The target is the bacterial RNA-binding protein Hfq: MTKVVNNLQDIFLNGARKNRIPVTIYLTNGFQLKGFVKGFDNFTVILDSDGKQMMIYKHAISTINPAKPLLFVQNPNGDDYKDKE

The starting design is a 94-residue minibinder: SILVAKKLFTVHAKKGGSVNVEVNIQVEKGRPPMLAIILDIKKLKKKDWRRVRRRIVRRIKRFFRDEVGVDPDKYEEMLKRGIALMLAFADDNQ

A model of the two together, with the target as the first chain:
């Protein structure tokens, strides 16, 4: 069981936070929230949108799209989802 | 069936700051609730953070119990932690 390795959402959130890449968070009800990821934990994401702080329960999130590609992913893979290079 | 509810309120601090709060919740049987909380923090001093957080959490729990039918205590620790972080992040932007 690859418990932590399959936490792709957290890897993505951390990359967007560290690189200050704006994201669009789509909620399960179709709402869109845009801003910068300030932090997150096991249950929540905190987004800064034009100075407003937004706390979003992770189960409310349908998808998270970056405003531009995240280019921090390198090819030193131990991940189960990668087939080959 | 899906329950969708929204609550808007303002908490005022004694030193003149305030926080506008928006709570969005969607409940569907058999699924975790969708919950999003938005704080618009205006000129809030650090010495007011604990009281303001307590008031925000209390108002959200009342909303959950009285208007949504969700167990208000189930999310209390998540609310306390998340609101504290949002206050801290807003302060760091100053």
């Amino acid at each position: 069981m690859t418990k932590v390795v399959n936490n792709l959402q957290d890897i993505f959130l951390n990359g967007a936070r560290k690189n200050r890449i704006p994201v669009t968070i789509y909620l399960t009800n179709g709402f869109q929230l845009k801003g910068f990821v300030k932090g997150f934990d096991n249950f929540t994401v905190i987004l800064d949108s034009d100075g407003k702080q937004m706390m979003i329960y992770k189960h409310a999130i349908s998808t998270i799209n970056p405003a531009k590609p995240l280019l921090f992913v390198q090819n030193p893979n131990g991940d189960d989802y990668k087939d080959k290079e | 069936s899906i329950l969708v509810a929204k609550k808007l309120f303002t908490v005022h601090a004694k030193k003149g700051g305030s926080v506008n709060v928006e709570v969005n919740i969607q409940v569907e049987k058999g699924r975790p609730p969708m919950l999003a909380i938005i704080l618009d923090i205006k000129k809030l001093k650090k010495k007011d953070w604990r009281r303001v957080r307590r008031r925000i959490v209390r108002r959200i729990k009342r909303f959950f119990r009285d208007e949504v039918g969700v167990d208000p205590d189930k999310y209390e620790e998540m609310l306390k932690r998340g609101i504290a972080l949002m206050l801290a992040f807003a302060d760091d932007n100053q």

The binder's third strand pairs with an Hfq strand, forming backbone hydrogen bonds to target Q53, M55 and Y57. Its second helix lies across the neighboring sheet, covering target I46 and reaching the acidic D41 and D48. All structures and binding outcomes here are computed, not measured. Each round alters the best design so far, called the incumbent.

Round 1 makes the change M86N in the binder's second helix, where methionine rests against target I46, Q53, M54 and M55. The modeled complex suggests much looser binding than the incumbent's. No reliable pose emerges, but a short, polar asparagine probably suits this largely hydrophobic patch poorly.

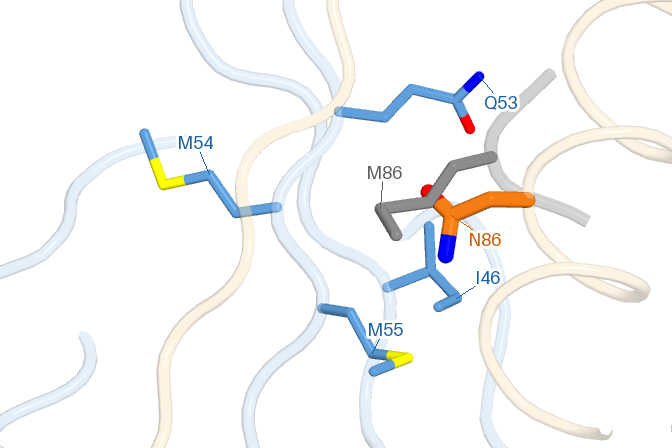
M86N beside target I46, Q53, M54 and M55, with the old side chain gray, the new one orange and target residues blue. Only one of the repeated predictions is pictured each time, with dashes for its possible hydrogen bonds; the text goes by what most predictions agree on, which may be fewer bonds.

Round 2 tries F89L, replacing a helix ring that lies over target K38, G39 and I46. Predicted binding worsens sharply. The binder cannot be placed with confidence, so contacts do not explain why leucine fares badly.

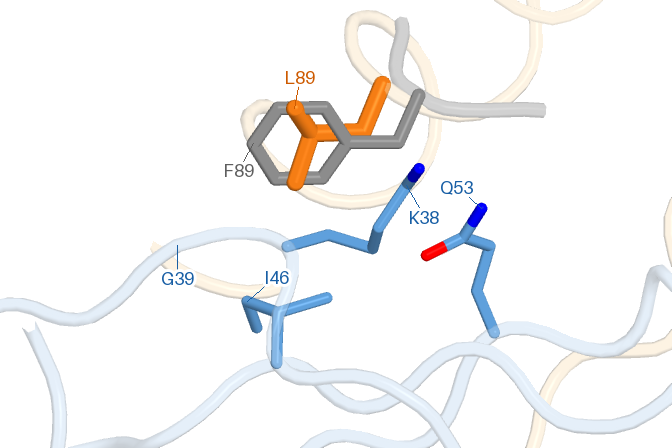
F89L with target K38, G39, I46 and Q53.

Round 3 combines Y75F, M86L and N93D along the helix. Binder Y75 touches target Y57, M86 covers the patch around target M55, and N93 hydrogen-bonds to target D48. The computed result is far weaker binding, with no dependable geometry. The new aspartate might repel target D48, though any of the changes could be responsible.

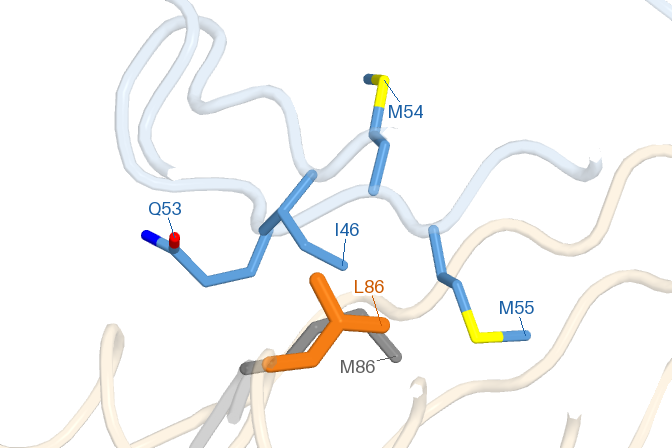
M86L with target I46, Q53, M54 and M55.

Round 4 tests L35V on the pairing strand, where leucine meets target Y57 through both backbone and side chain. Modeling suggests a much looser complex and leaves its arrangement uncertain. Valine generally suits strands, so its shorter reach or different shape may be the difficulty.

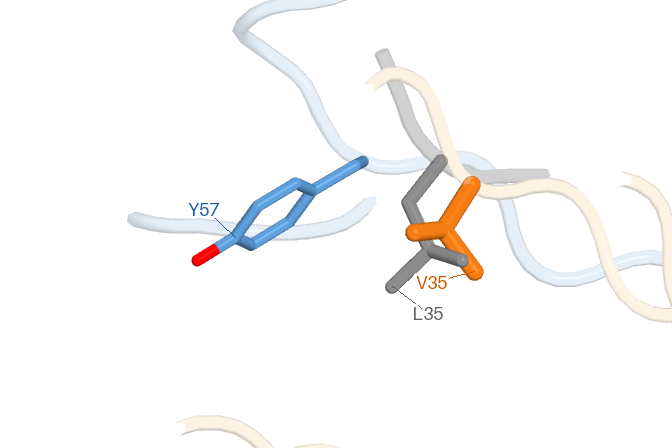
L35V beside target Y57.

Round 5 brings R81N, G82E and M86L to the helix. Binder R81 forms a salt bridge with target D41, while G82 grazes target I46 and M55, which M86 also contacts. Expected binding falls steeply. There is no trustworthy pose, but removing a positive charge and adding a negative one near target D41 is plausibly unfavorable.

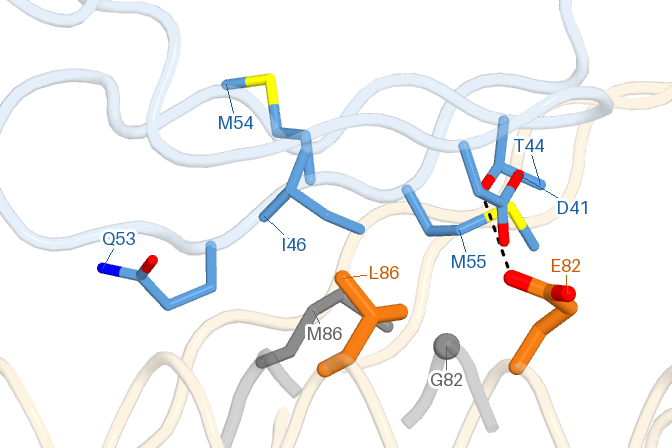
M86L and G82E with target D41, T44, I46 and M55.

Round 6 joins L35M, L85F and F89Y. Binder L35 lies against target Y57, and L85 and F89 both touch target I46. Binding is computed to be far weaker, and the placement is unresolved. Even conservative substitutions may disturb a fit, though their effects cannot be separated here.

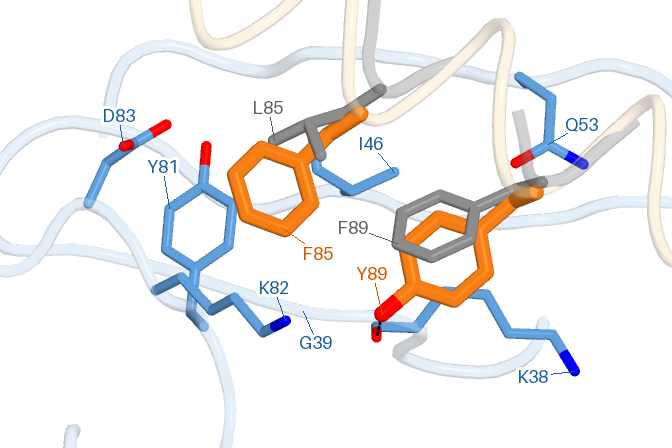
F89Y and L85F with target K38, G39, I46 and Q53.

Round 7 introduces L35Y, L85R and A90S, at positions touching target Y57, I46 and Q53, respectively. The model suggests greatly loosened binding and settles on no clear pose. A charged arginine against the target's nonpolar I46 is one possible cost.

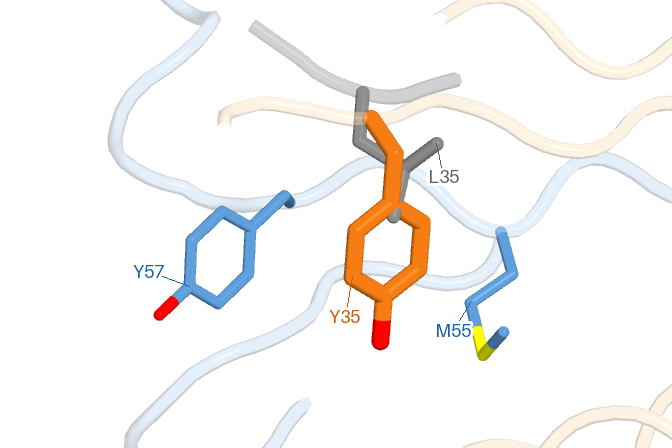
L35Y with target M55 and Y57.

Round 8 tries M34Y, L39E and A90Y. Binder M34 touches target A60, while L39 pairs with the backbone of target Q53 and A90 sits against that same residue. Predicted binding worsens, though less severely than in the preceding rounds. Tyrosine may crowd the alanine's space, but the structure is too uncertain to tell.

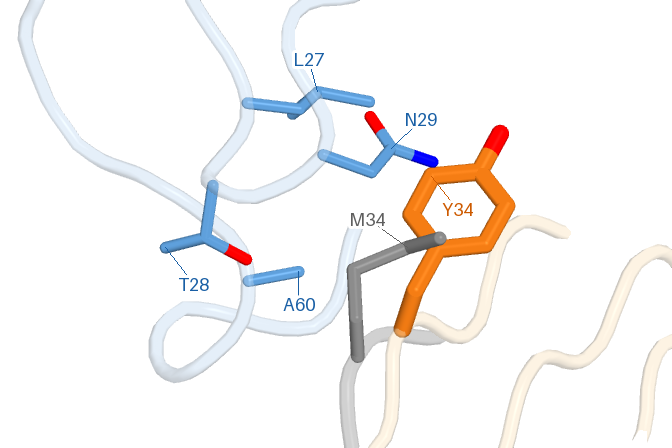
M34Y with target L27, T28, N29 and A60.

Round 9 groups L35Y, I41S and F89L. The original residues respectively contact target Y57, brush target Q53, and cover target K38, G39 and I46. The calculation gives far weaker binding and no credible pose. F89L was damaging alone and could suffice, which leaves its companions' effects unknown.

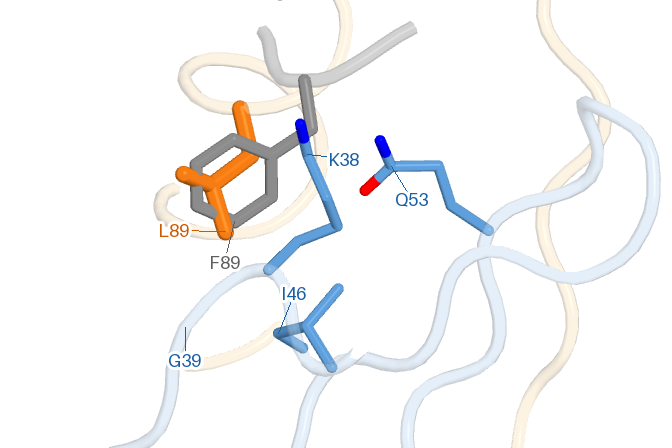
F89L beside target K38, G39, I46 and Q53.

Round 10 makes Q26Y, P32Q and D40N. Binder Q26, on the second strand, skims target T28 and N29; the loop residue P32 meets target H59; and D40, on the pairing strand, meets target K52. Modeled binding loosens greatly, without a reliable arrangement to inspect. Losing proline's rigidity or the negative charge near target K52 might contribute.

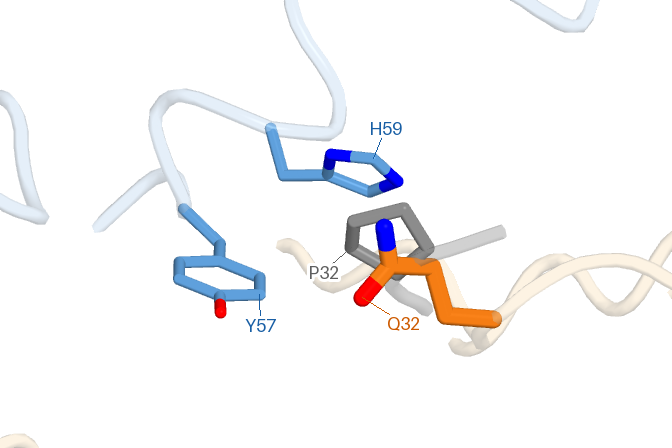
P32Q with target Y57 and H59.

Round 11 tests A36V on the pairing strand, where alanine only just reaches target M55 and I56. Predicted binding improves greatly, and this variant replaces the starting design as the incumbent. Valine nestles against target L33 and I56, although binder L35 loses its side-chain contact with target Y57. The likely benefit is a strand-favoring side chain filling hydrophobic space that alanine leaves open.

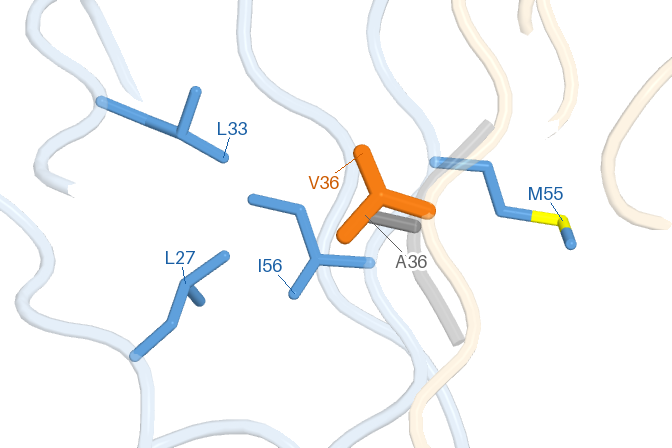
A36V with target L27, L33, M55 and I56.

Round 12 adds R51K, L85M and F89S. Binder R51, in the first helix, has no persistent target contact; L85 touches target I46, and F89 covers target K38, G39 and I46. Computed binding is tighter, so all three changes join A36V in the incumbent.

Binder K51 still makes no lasting contact, but M85 reaches target F40 and D41 as well as I46. Binder S89 stays against target K38 and hydrogen-bonds to target Q53. Elsewhere, binder L35 and A90 regain their packing against target Y57 and Q53, respectively. Methionine's reach and serine's hydrogen bond may together offset the lost ring, but neither is tested alone.

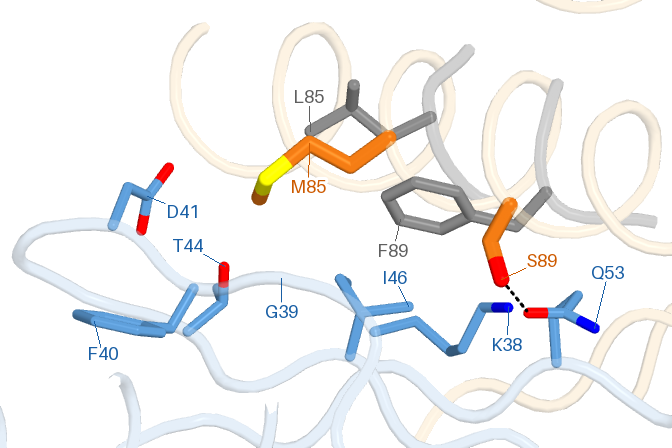
F89S and L85M with target K38, F40, D41, I46 and Q53.

Round 13 applies V36M, I37R and Y75M. Binder V36 contacts target L33 and I56, I37 pairs with and leans on target M55, and Y75 touches target Y57. The model suggests much looser binding than the incumbent's, with no convincing pose. Replacing adjacent beta-branched residues with long, flexible ones may unsettle the pairing strand.

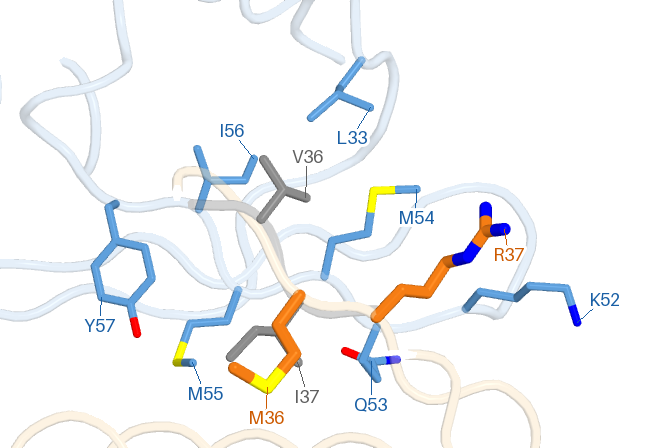
V36M and I37R with target L33, M55, I56 and Y57.

Round 14 combines L35F, Y75N and G82D. Binder L35 and Y75 both touch target Y57, and G82 lightly contacts target I46 and M55. Expected binding worsens greatly.

Binder F35 keeps its predecessor's contacts and adds target M55, but N75 loses steady contact. Binder D82 presses on target T44, I46 and M55 and hydrogen-bonds to T44, yet sits near the like-charged target D41. Binder P33, V36 and M85 lose target Y57, L33 and F40, respectively. Repulsion and disturbed packing probably outweigh the additions.

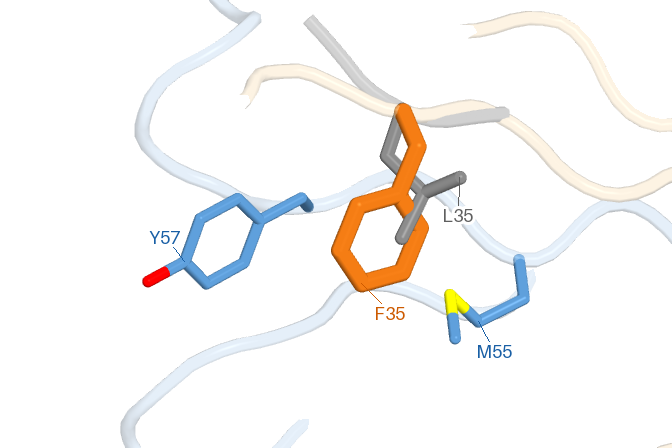
L35F with target M55 and Y57.

Round 15 tests L39Q, at a strand position whose backbone pairs with target Q53. The computation gives far weaker binding. That pairing survives, while binder L35 slips off the side chain of target Y57. The same slip accompanied the gain from A36V, so the contacts do not explain this result. Leucine may instead support the binder's own fold.

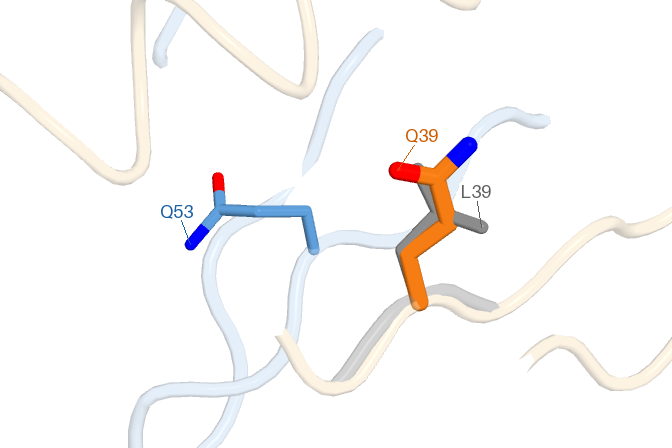
L39Q beside target Q53.

Round 16 makes P32Q, D40W and M78W. Binder P32 touches target H59, D40 touches target K52, and the helix residue M78 lies against target F43, T44 and Y57. The modeled complex suggests much looser binding.

Binder Q32 and W40 keep the old contacts, and Q32 adds a hydrogen bond to target Y57. Binder W78 contacts target F43, M55, I56 and Y57, and hydrogen-bonds to T44 and the F43 backbone. Binder M85 trades target D41 for G39. These richer contacts do not account for the decline; strain from the bulky rings or a more flexible loop might.

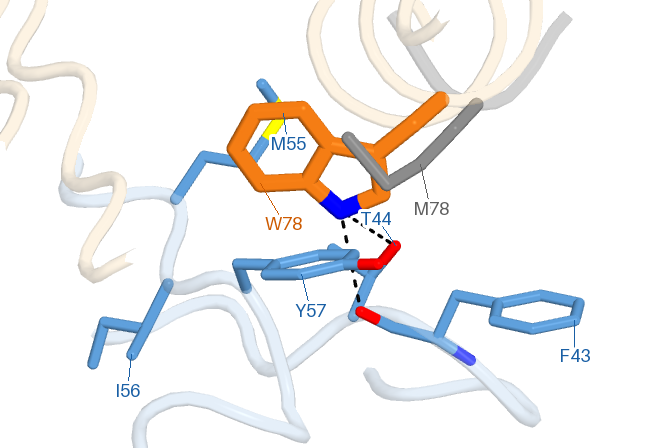
M78W with target F43, T44, M55, I56 and Y57.

The best design is the round 12 incumbent, carrying A36V, R51K, L85M and F89S. Its interface is modeled with confidence, and it is predicted to bind far better than the start.

Its sequence is: SILVAKKLFTVHAKKGGSVNVEVNIQVEKGRPPMLVIILDIKKLKKKDWRKVRRRIVRRIKRFFRDEVGVDPDKYEEMLKRGIAMMLASADDNQ

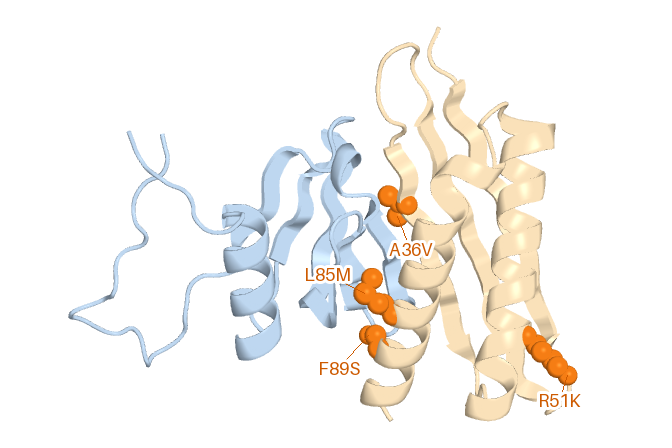
The final complex, with Hfq pale blue, the binder pale orange and side chains that differ from the start as orange spheres.

Against Hfq, the predictions favor a binder strand whose positions 35, 37 and 39 pair with target Y57, M55 and Q53. They prefer leucine at 35 and 39, even though 39 meets the target through its backbone. The clearest gain comes from a compact, branched valine at binder position 36, facing target L33 and I56.

On the binder helix, they favor methionine at 86 over target I46 and M55. Flexible M85 with small, polar S89 also does well, though the evidence comes only from a combined change. The best design retains Y75 and M78 against target Y57, R81 opposite target D41, and neutral N93 beside target D48.

The predictions argue against polar amides in place of binder M86 or L39, and against leucine at 89 in the starting context. More tentatively, since these changes come in groups, they discourage acidic residues at binder position 82, near target D41, and bulky aromatic replacements, even those that add contacts.